# Reading a nanobody interface against a DUF982 protein

The starting design was a nanobody (VHH) modelled against a largely helical face of a DUF982 domain-containing protein from Hyphomicrobiales.

Target sequence: MSEKTFATPIHLKLSSKRQTVVRTVWEAHELLRQWPGRRGREYRAALQRCLDALDGLTSVNRASRCFAAAARESGLLLA

Starting nanobody: QVQLVESGGGLVQAGGSLRLSCAASGFTFPIVGDYWYRQAPGKEREWVAAIRVPNGATRYADSVKGRFTISRDNAKNTVYLQMNSLKPEDTAVYYCNVDVKVGDYYYDFYWGQGTQVTVSA

Co-folded model of the target and the binder:
């Protein structure tokens, strides 16, 4: 059972009262499946890359960068 | 024409067990991930358990860890949820959800219609 941990945790503001720290591809993928933000180009890329990373078809770092881009697209990224 | 059919729901007393099944048919492309979600009346749908097909990795929501087990029979293209030590708070409609990988292009997602699980005190 291998870990799919981001090198740097990604901090999100999900609402005015909710913040979360995303540490793994699984956590990122779970958020993307119930994504509160825009489902545009970066969202679609992030969902694909996270699923690929869960199955060992791409790197965790690539999934992390795509997830951060999706969060930025939706204005959810903290700092 | 794709179909996901959940079964195994019903009424059970607290402390009891149920086994849910989700049989997949009509898929041209392989299912690569299976998920169970549930939705209680007046609440948002929540994730319960997941299994990734290529490596068999499983994950569970904290509320069900140690009590529920997800498994898959690849030959039957069927996913199961064994639910033990059931509590009244497990009462919900349980939904099967799958990821289908379409070639090297993208993932597609499908939902079942749900099966009712009711746990009486």
């Amino acid at each position: 059972m291998s870990e799919k941990t981001f090198a740097t945790p990604i901090h999100l503001k999900l609402s005015s009262k909710r913040q979360t720290v995303v540490r793994t591809v699984w956590e990122a993928h779970e958020l993307l499946r119930q994504w509160p933000g825009r489902r545009g180009r970066e969202y679609r890329a992030a969902l694909q890359r996270c699923l690929d990373a869960l199955d060992g078809l791409t790197s965790v770092n690539r999934a992390s960068r795509c997830f951060a881009a999706a969060a930025r697209e939706s204005g959810l990224l903290l700092a | 024409q794709v179909q996901l059919v959940e079964s195994g729901g019903g009424l059970v007393q607290a402390g009891g067990s149920l086994r849910l099944s989700c049989a997949a048919s009509g898929f041209t492309f392989p299912i690569v991930g299976d998920y169970w979600y549930r939705q209680a009346p007046g609440k948002e749908r929540e994730w319960v358990a997941a299994i990734r097909v290529p490596n068999g990795a499983t994950r569970y929501a904290d509320s069900v860890k140690g009590r529920f087990t997800i498994s898959r029979d690849n030959a039957k293209n069927t996913v199961y949820l064994q639910m033990n030590s059931l509590k009244p708070e497990d009462t919900a409609v349980y939904y099967c959800n799958v990821d289908v990988k379409v070639g090297d292009y993208y993932y597609d997602f499908y939902w079942g219609q749900g099966t009712q699980v009711t746990v009486s005190a």

Nothing was measured experimentally; all structures and binding effects are computational predictions. Numbering is sequential along each chain and follows no antibody scheme.

The binder's CDR2 lay against target W26 and D55, while CDR3 covered target L47, Q48, L51 and D52. Binder Y35, Y37, N97 and D99 made polar contacts with target R33. Each candidate was built from, and compared with, the best design so far, called the reference. All mutations were in the binder.

## A50I, P54L and F109Y

A50 rested on target W26, P54 on target D55, and F109 on target R33, L47 and L51. When introduced together, these mutations had essentially no effect on predicted binding. The new isoleucine and leucine kept the old partners, but Y109 made no lasting contact. Binder D99 lost its salt bridge to target R33, perhaps offsetting packing gained elsewhere. The starting design remained the reference.

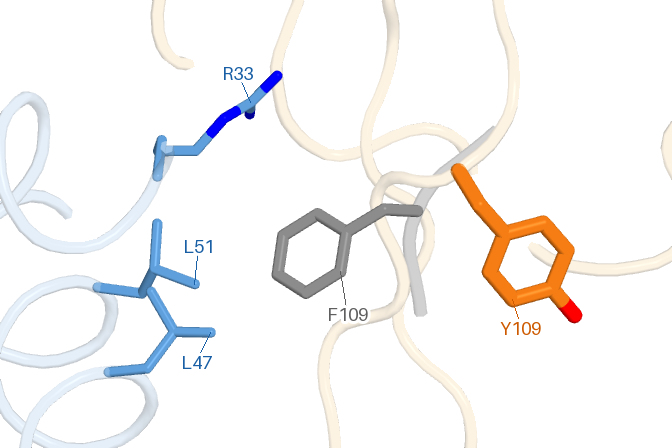
F109Y beside target R33, L47 and L51, with the old side chain gray, the new one orange and target residues blue. Only one of the repeated predictions is pictured each time, with dashes for its possible hydrogen bonds; the discussion ignores those that don't recur across predictions.

## A57L, R59L and D99E

A57 had no regular partner, R59 lay against target W26, and D99 paired with target R33. This variant was predicted to leave the binder better able to bind, and became the reference. The pose shifted: binder L57 reached target L54, L59 stayed on target W26, and E99 hydrogen-bonded to target H29 while touching L51. Fuller hydrophobic coverage may have helped, though no mutation can be credited individually.

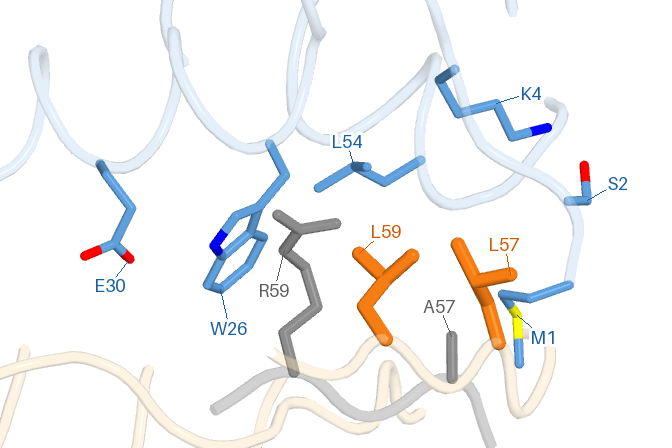
R59L and A57L near target W26, E30 and L54.

## P54Q, E99T and D104E

P54 touched target D55, E99 engaged target H29 and L51, and D104 grazed target Q48. With these mutations, the modelled association seemed to deteriorate. Q54 kept its partner and E104 hydrogen-bonded to target Q48, while T99 switched to target R33. Losing glutamate's reach may have mattered, as may the packing lost by binder R52 and N55.

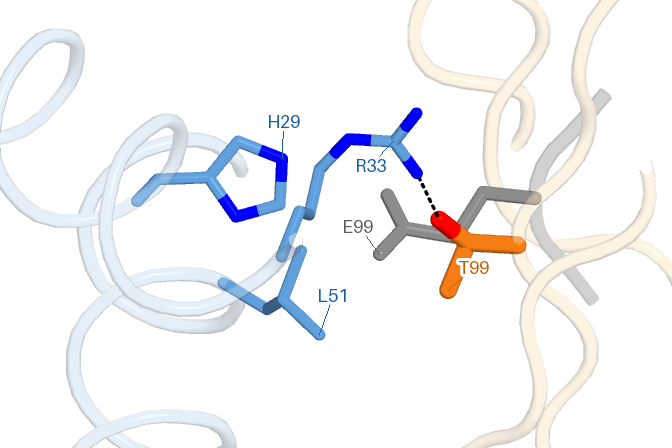
E99T with target H29, R33 and L51.

## N55Y

N55 hydrogen-bonded to the backbone of target L54 and D55. When introduced into the reference, N55Y impaired predicted binding. The tyrosine lay against target L57 instead, and those bonds disappeared. A small amide probably suited the exposed backbone at this helix end better than a bulky ring.

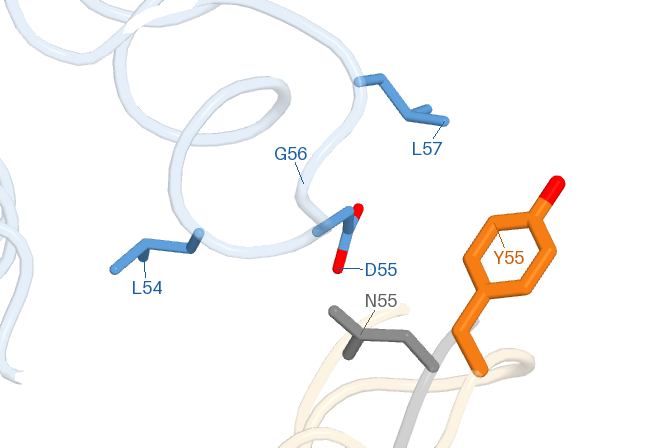
N55Y beside target L54, D55, G56 and L57.

## L57G, L59I and F109L

Binder L57, L59 and F109 contacted target L54, W26 and R33, respectively. The variant was predicted to be far less able to bind. No reliable pose emerged, so contacts could not explain the result, although glycine generally removes packing surface and loosens a loop.

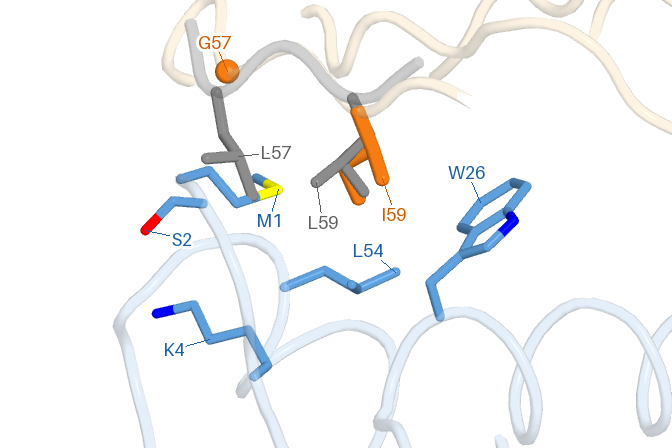
L59I and L57G near target W26 and L54.

## Y107N

Y107 spanned target L47, Q48 and L51. With Y107N, the computed association seemed to deteriorate sharply. Asparagine only brushed target Q48 and L51, and binder E99 lost its bond to target H29. The large ring likely both covered this helix surface and steadied neighbouring contacts.

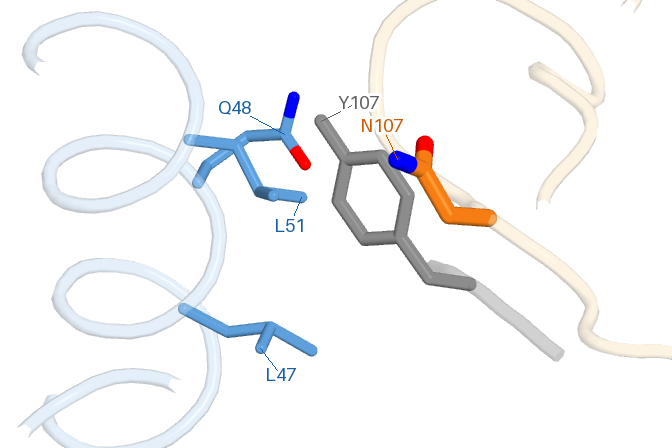
Y107N with target L47, Q48 and L51.

## P54T, Y107I and F109Q

P54 sat on target D55, Y107 on target L47, Q48 and L51, and F109 on target R33. Introduced together, the mutations greatly impaired predicted binding. The binder could not be placed with confidence; removing both aromatic rings was a possible but unproven cause.

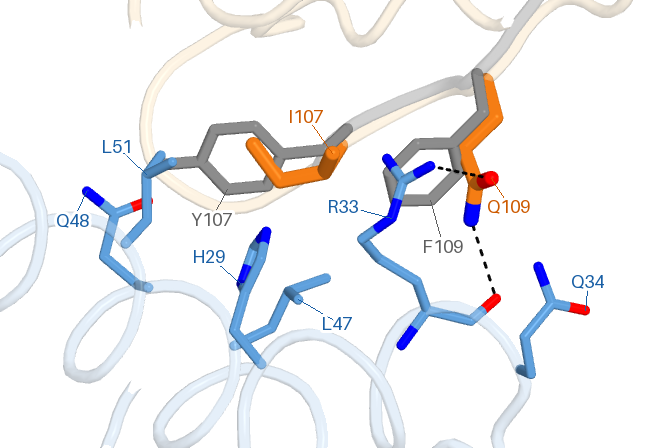
Y107I and F109Q near target R33, L47, Q48 and L51.

## L57K, Y105D and Y106D

Binder L57 touched target L54, Y105 lay along target R44, A45 and Q48, and Y106 also met that arginine. The variant was expected to be much less able to bind, and its pose was unresolved. Aspartates near an arginine might look attractive, but charge may have been a poor substitute for broad packing surfaces.

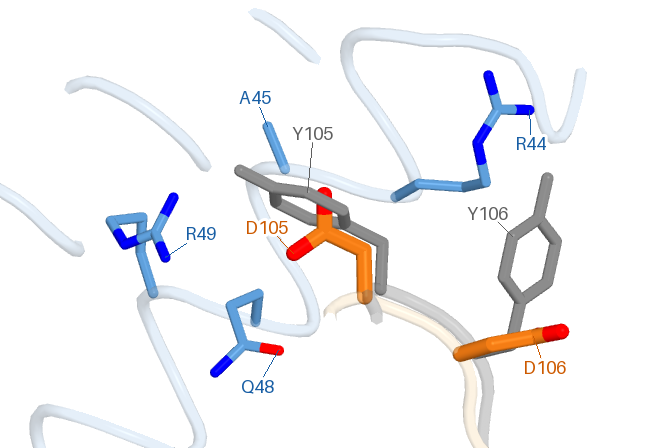
Y105D and Y106D near target R44, A45, Q48 and R49.

## L59F

L59 rested on target W26. With L59F, the modelled association seemed to worsen greatly. Phenylalanine moved onto target L54, which lost its packing with binder L57 and its backbone bond to binder N55. The larger ring apparently crowded its neighbours off their partner.

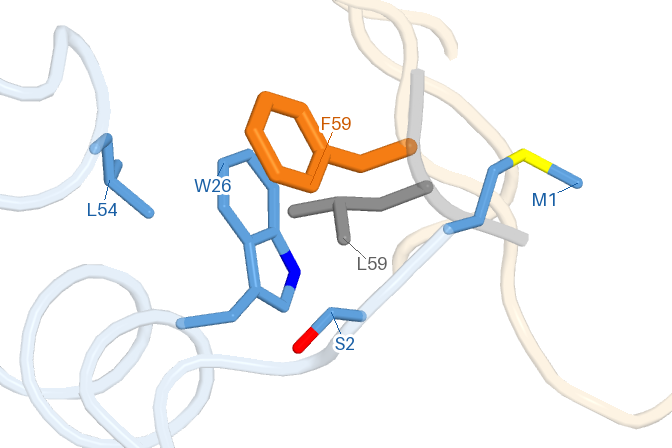
L59F beside target W26 and L54.

## L57I, Y106N and Y107W

Binder L57 contacted target L54, Y106 met target R44, and Y107 covered target L47, Q48 and L51. In combination, these mutations severely impaired predicted binding. Without a dependable pose, the effects of branching, ring loss and added bulk could not be separated.

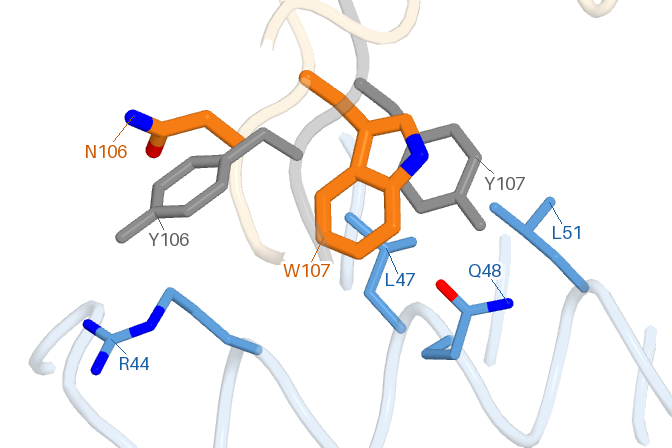
Y107W and Y106N with target R44, L47, Q48 and L51.

## N55H, Y105D and Y107W

N55 held the target backbone at L54 and D55, while Y105 and Y107 lined the target helix from R44 to L51. This variant was predicted to leave the binder far less able to bind. No convincing arrangement was found, perhaps because contacts in CDR2 and CDR3 were disturbed at once.

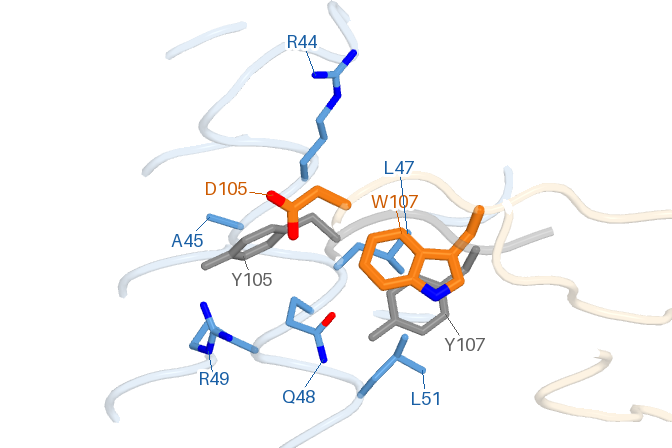
Y107W and Y105D near target R44, A45, L47, Q48 and L51.

## F109Y

F109 leaned on target R33. With F109Y alone, the predicted association seemed to improve, and this candidate became the reference. Tyrosine kept that contact, and binder D104 gained a backbone hydrogen bond to target Q48. The hydroxyl had no evident partner, so the benefit may have come from a subtle loop adjustment. The earlier neutral candidate had carried this mutation with different companions, in a different background.

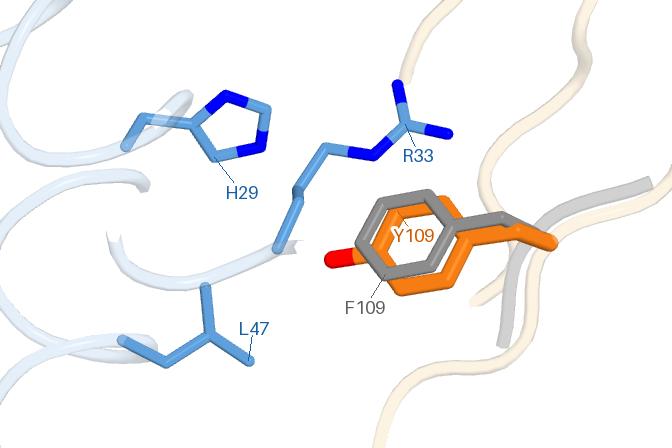
F109Y with target H29, R33 and L47.

## A50I, G103A and D104E

A50 touched target W26, G103 had no consistent partner, and D104 made a backbone hydrogen bond to target Q48. When introduced into the reference, the mutations improved predicted binding, and all were carried forward. I50 stayed on target W26, A103 still had no partner, and binder E104, Y105 and Y107 hydrogen-bonded to target Q48. Snugger packing, a stiffer loop or the richer polar network could each have contributed.

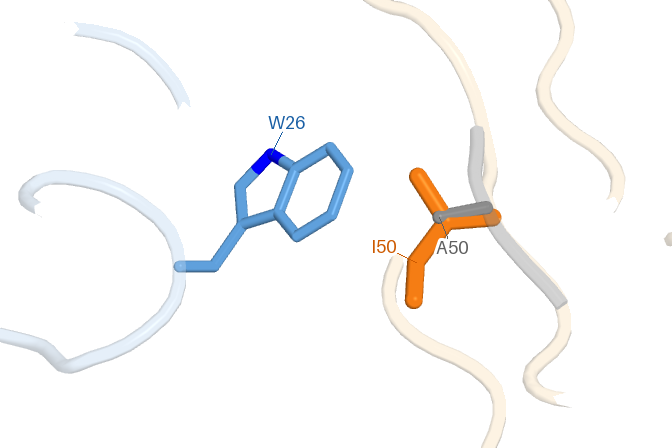
A50I against target W26.

## E99Y

E99 hydrogen-bonded to target H29 and touched target L51. The E99Y variant was predicted to be less able to bind. Tyrosine touched both partners but lacked the hydrogen bond, and binder Y109 lost contact with target R33. A long, slender hydrogen-bond acceptor probably fitted better here than a ring.

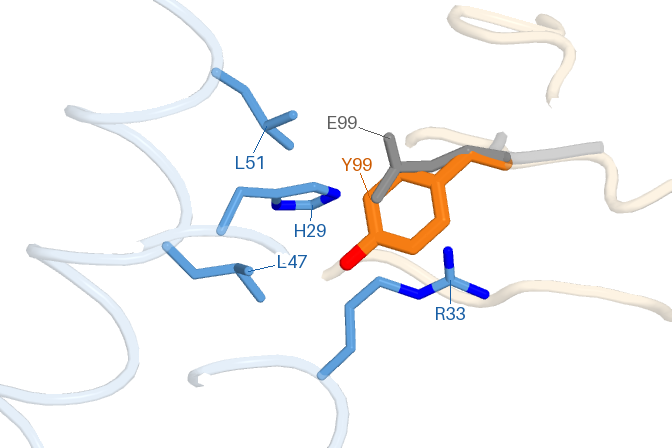
E99Y among target H29, R33, L47 and L51.

## N97Q, K101N and Y107L

N97 bonded to target R33, K101 skimmed target Q48, and Y107 bonded to that glutamine while covering target L47 and L51. With these mutations, the computed association seemed to deteriorate greatly. Q97 and N101 behaved like their predecessors, but L107 retained only the leucine contacts, and binder E104 also lost its bond to target Q48. Disruption around that glutamine was a plausible cause, though no mutation was isolated.

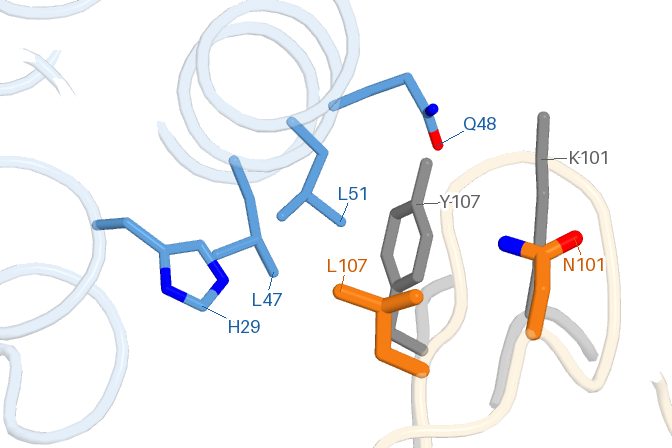
Y107L and K101N near target H29, L47, Q48 and L51.

## R52Q

R52 formed a salt bridge with target D55 and lay across target L51 and L54. On its own, R52Q severely impaired predicted binding, leaving no trustworthy pose. The shorter, neutral glutamine presumably could not replace arginine's combination of charge and long aliphatic stem.

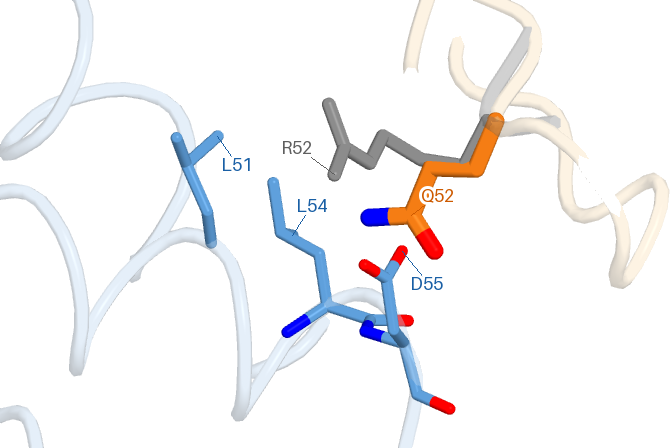
R52Q, laid onto the earlier design's pose, with target L51, L54 and D55.

## L59Q

L59 contacted target E3 and W26. The L59Q variant was expected to be far less able to bind. Glutamine still touched target W26, but binder R52 slipped off target L51 and Y107 lost its bond to target Q48. A polar amide was probably a poor cover for the tryptophan, despite contacts gained by binder Y35.

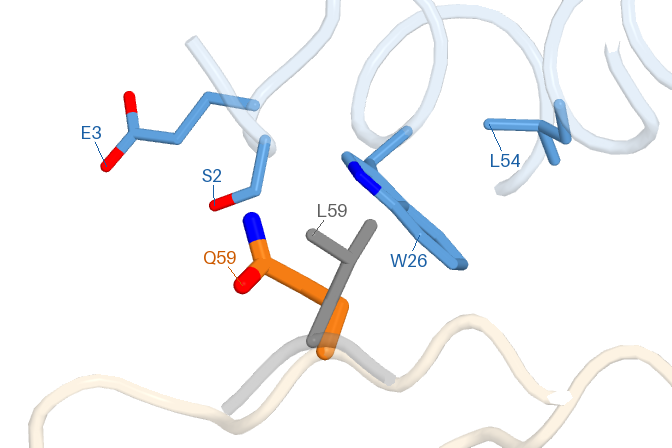
L59Q near target S2, E3, W26 and L54.

## Y107I

Y107 covered target L47, Q48 and L51 and hydrogen-bonded to the glutamine. With Y107I, the modelled association seemed to deteriorate. Isoleucine kept only the leucine contacts. Binder E104 traded its bond to target Q48 for a salt bridge with target R49, coming close to the like-charged target D52. Hydrophobicity apparently supplied only part of what tyrosine offered.

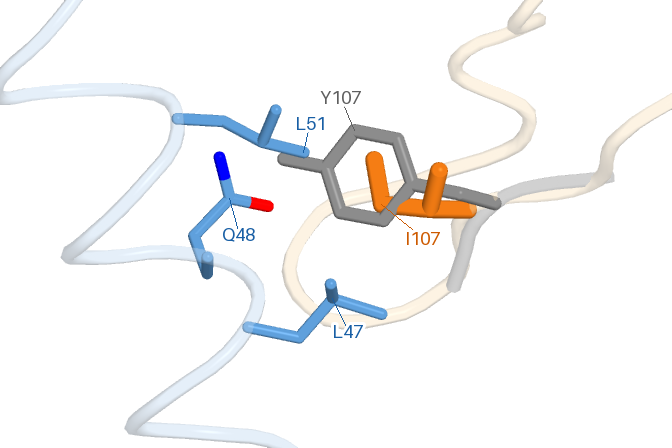
Y107I with target L47, Q48 and L51.

## Y109W

Y109 rested against target R33. When introduced into the reference, Y109W had no appreciable effect on predicted binding, so tyrosine stayed. Tryptophan kept the arginine contact and also reached target L47, suggesting room for a larger ring but little reward for it.

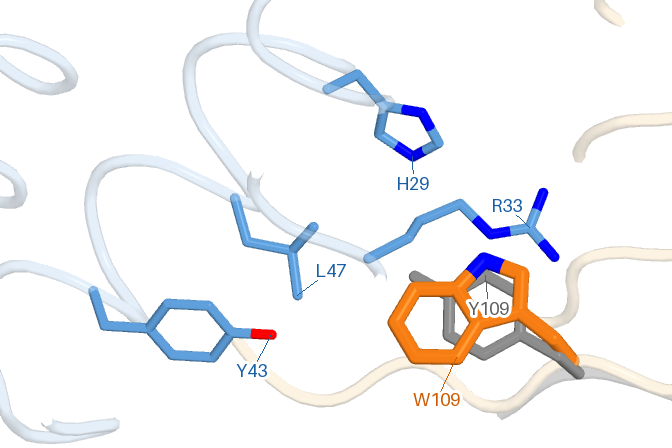
Y109W near target H29, R33, Y43 and L47.

## The best design and what the target wants

Final nanobody: QVQLVESGGGLVQAGGSLRLSCAASGFTFPIVGDYWYRQAPGKEREWVAIIRVPNGLTLYADSVKGRFTISRDNAKNTVYLQMNSLKPEDTAVYYCNVEVKVAEYYYDYYWGQGTQVTVSA

This design carried A50I, A57L, R59L, D99E, G103A, D104E and F109Y. It was predicted to bind far better than the start, with a confidently modelled interface.

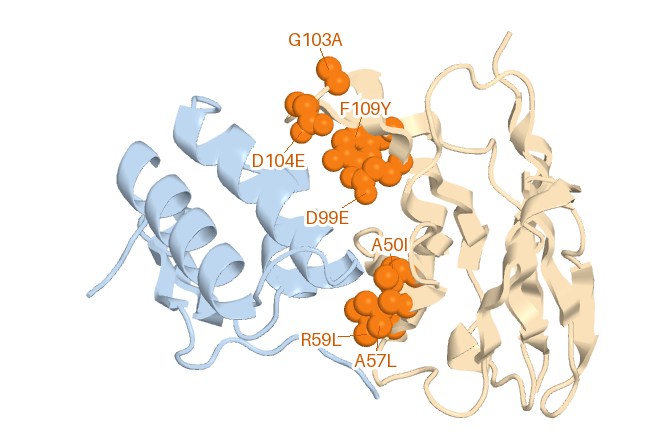
The whole final complex, with the target pale blue, the binder pale orange and side chains that differ from the start as orange spheres.

In CDR2, the predictions favored aliphatic cover for target W26 and L54, supplied by binder I50, L57 and L59. Of these, only position 59 was tested alone, and there leucine outperformed both a ring and an amide. Beside this patch, they favored arginine at binder position 52 to pair with target D55, and asparagine at 55 to bond to the target backbone.

In CDR3, they favored glutamate at 99 facing target H29, tyrosine or tryptophan at 109 against target R33, and tyrosine at 107 to combine packing on target L47 and L51 with a bond to Q48. Support for binder E104, Y105 and Y106 came only from grouped mutations and was less certain.

The predictions argued against adding bulky rings at binder positions 55, 59 or 99, neutralizing R52, or shrinking Y107, especially to a small polar residue.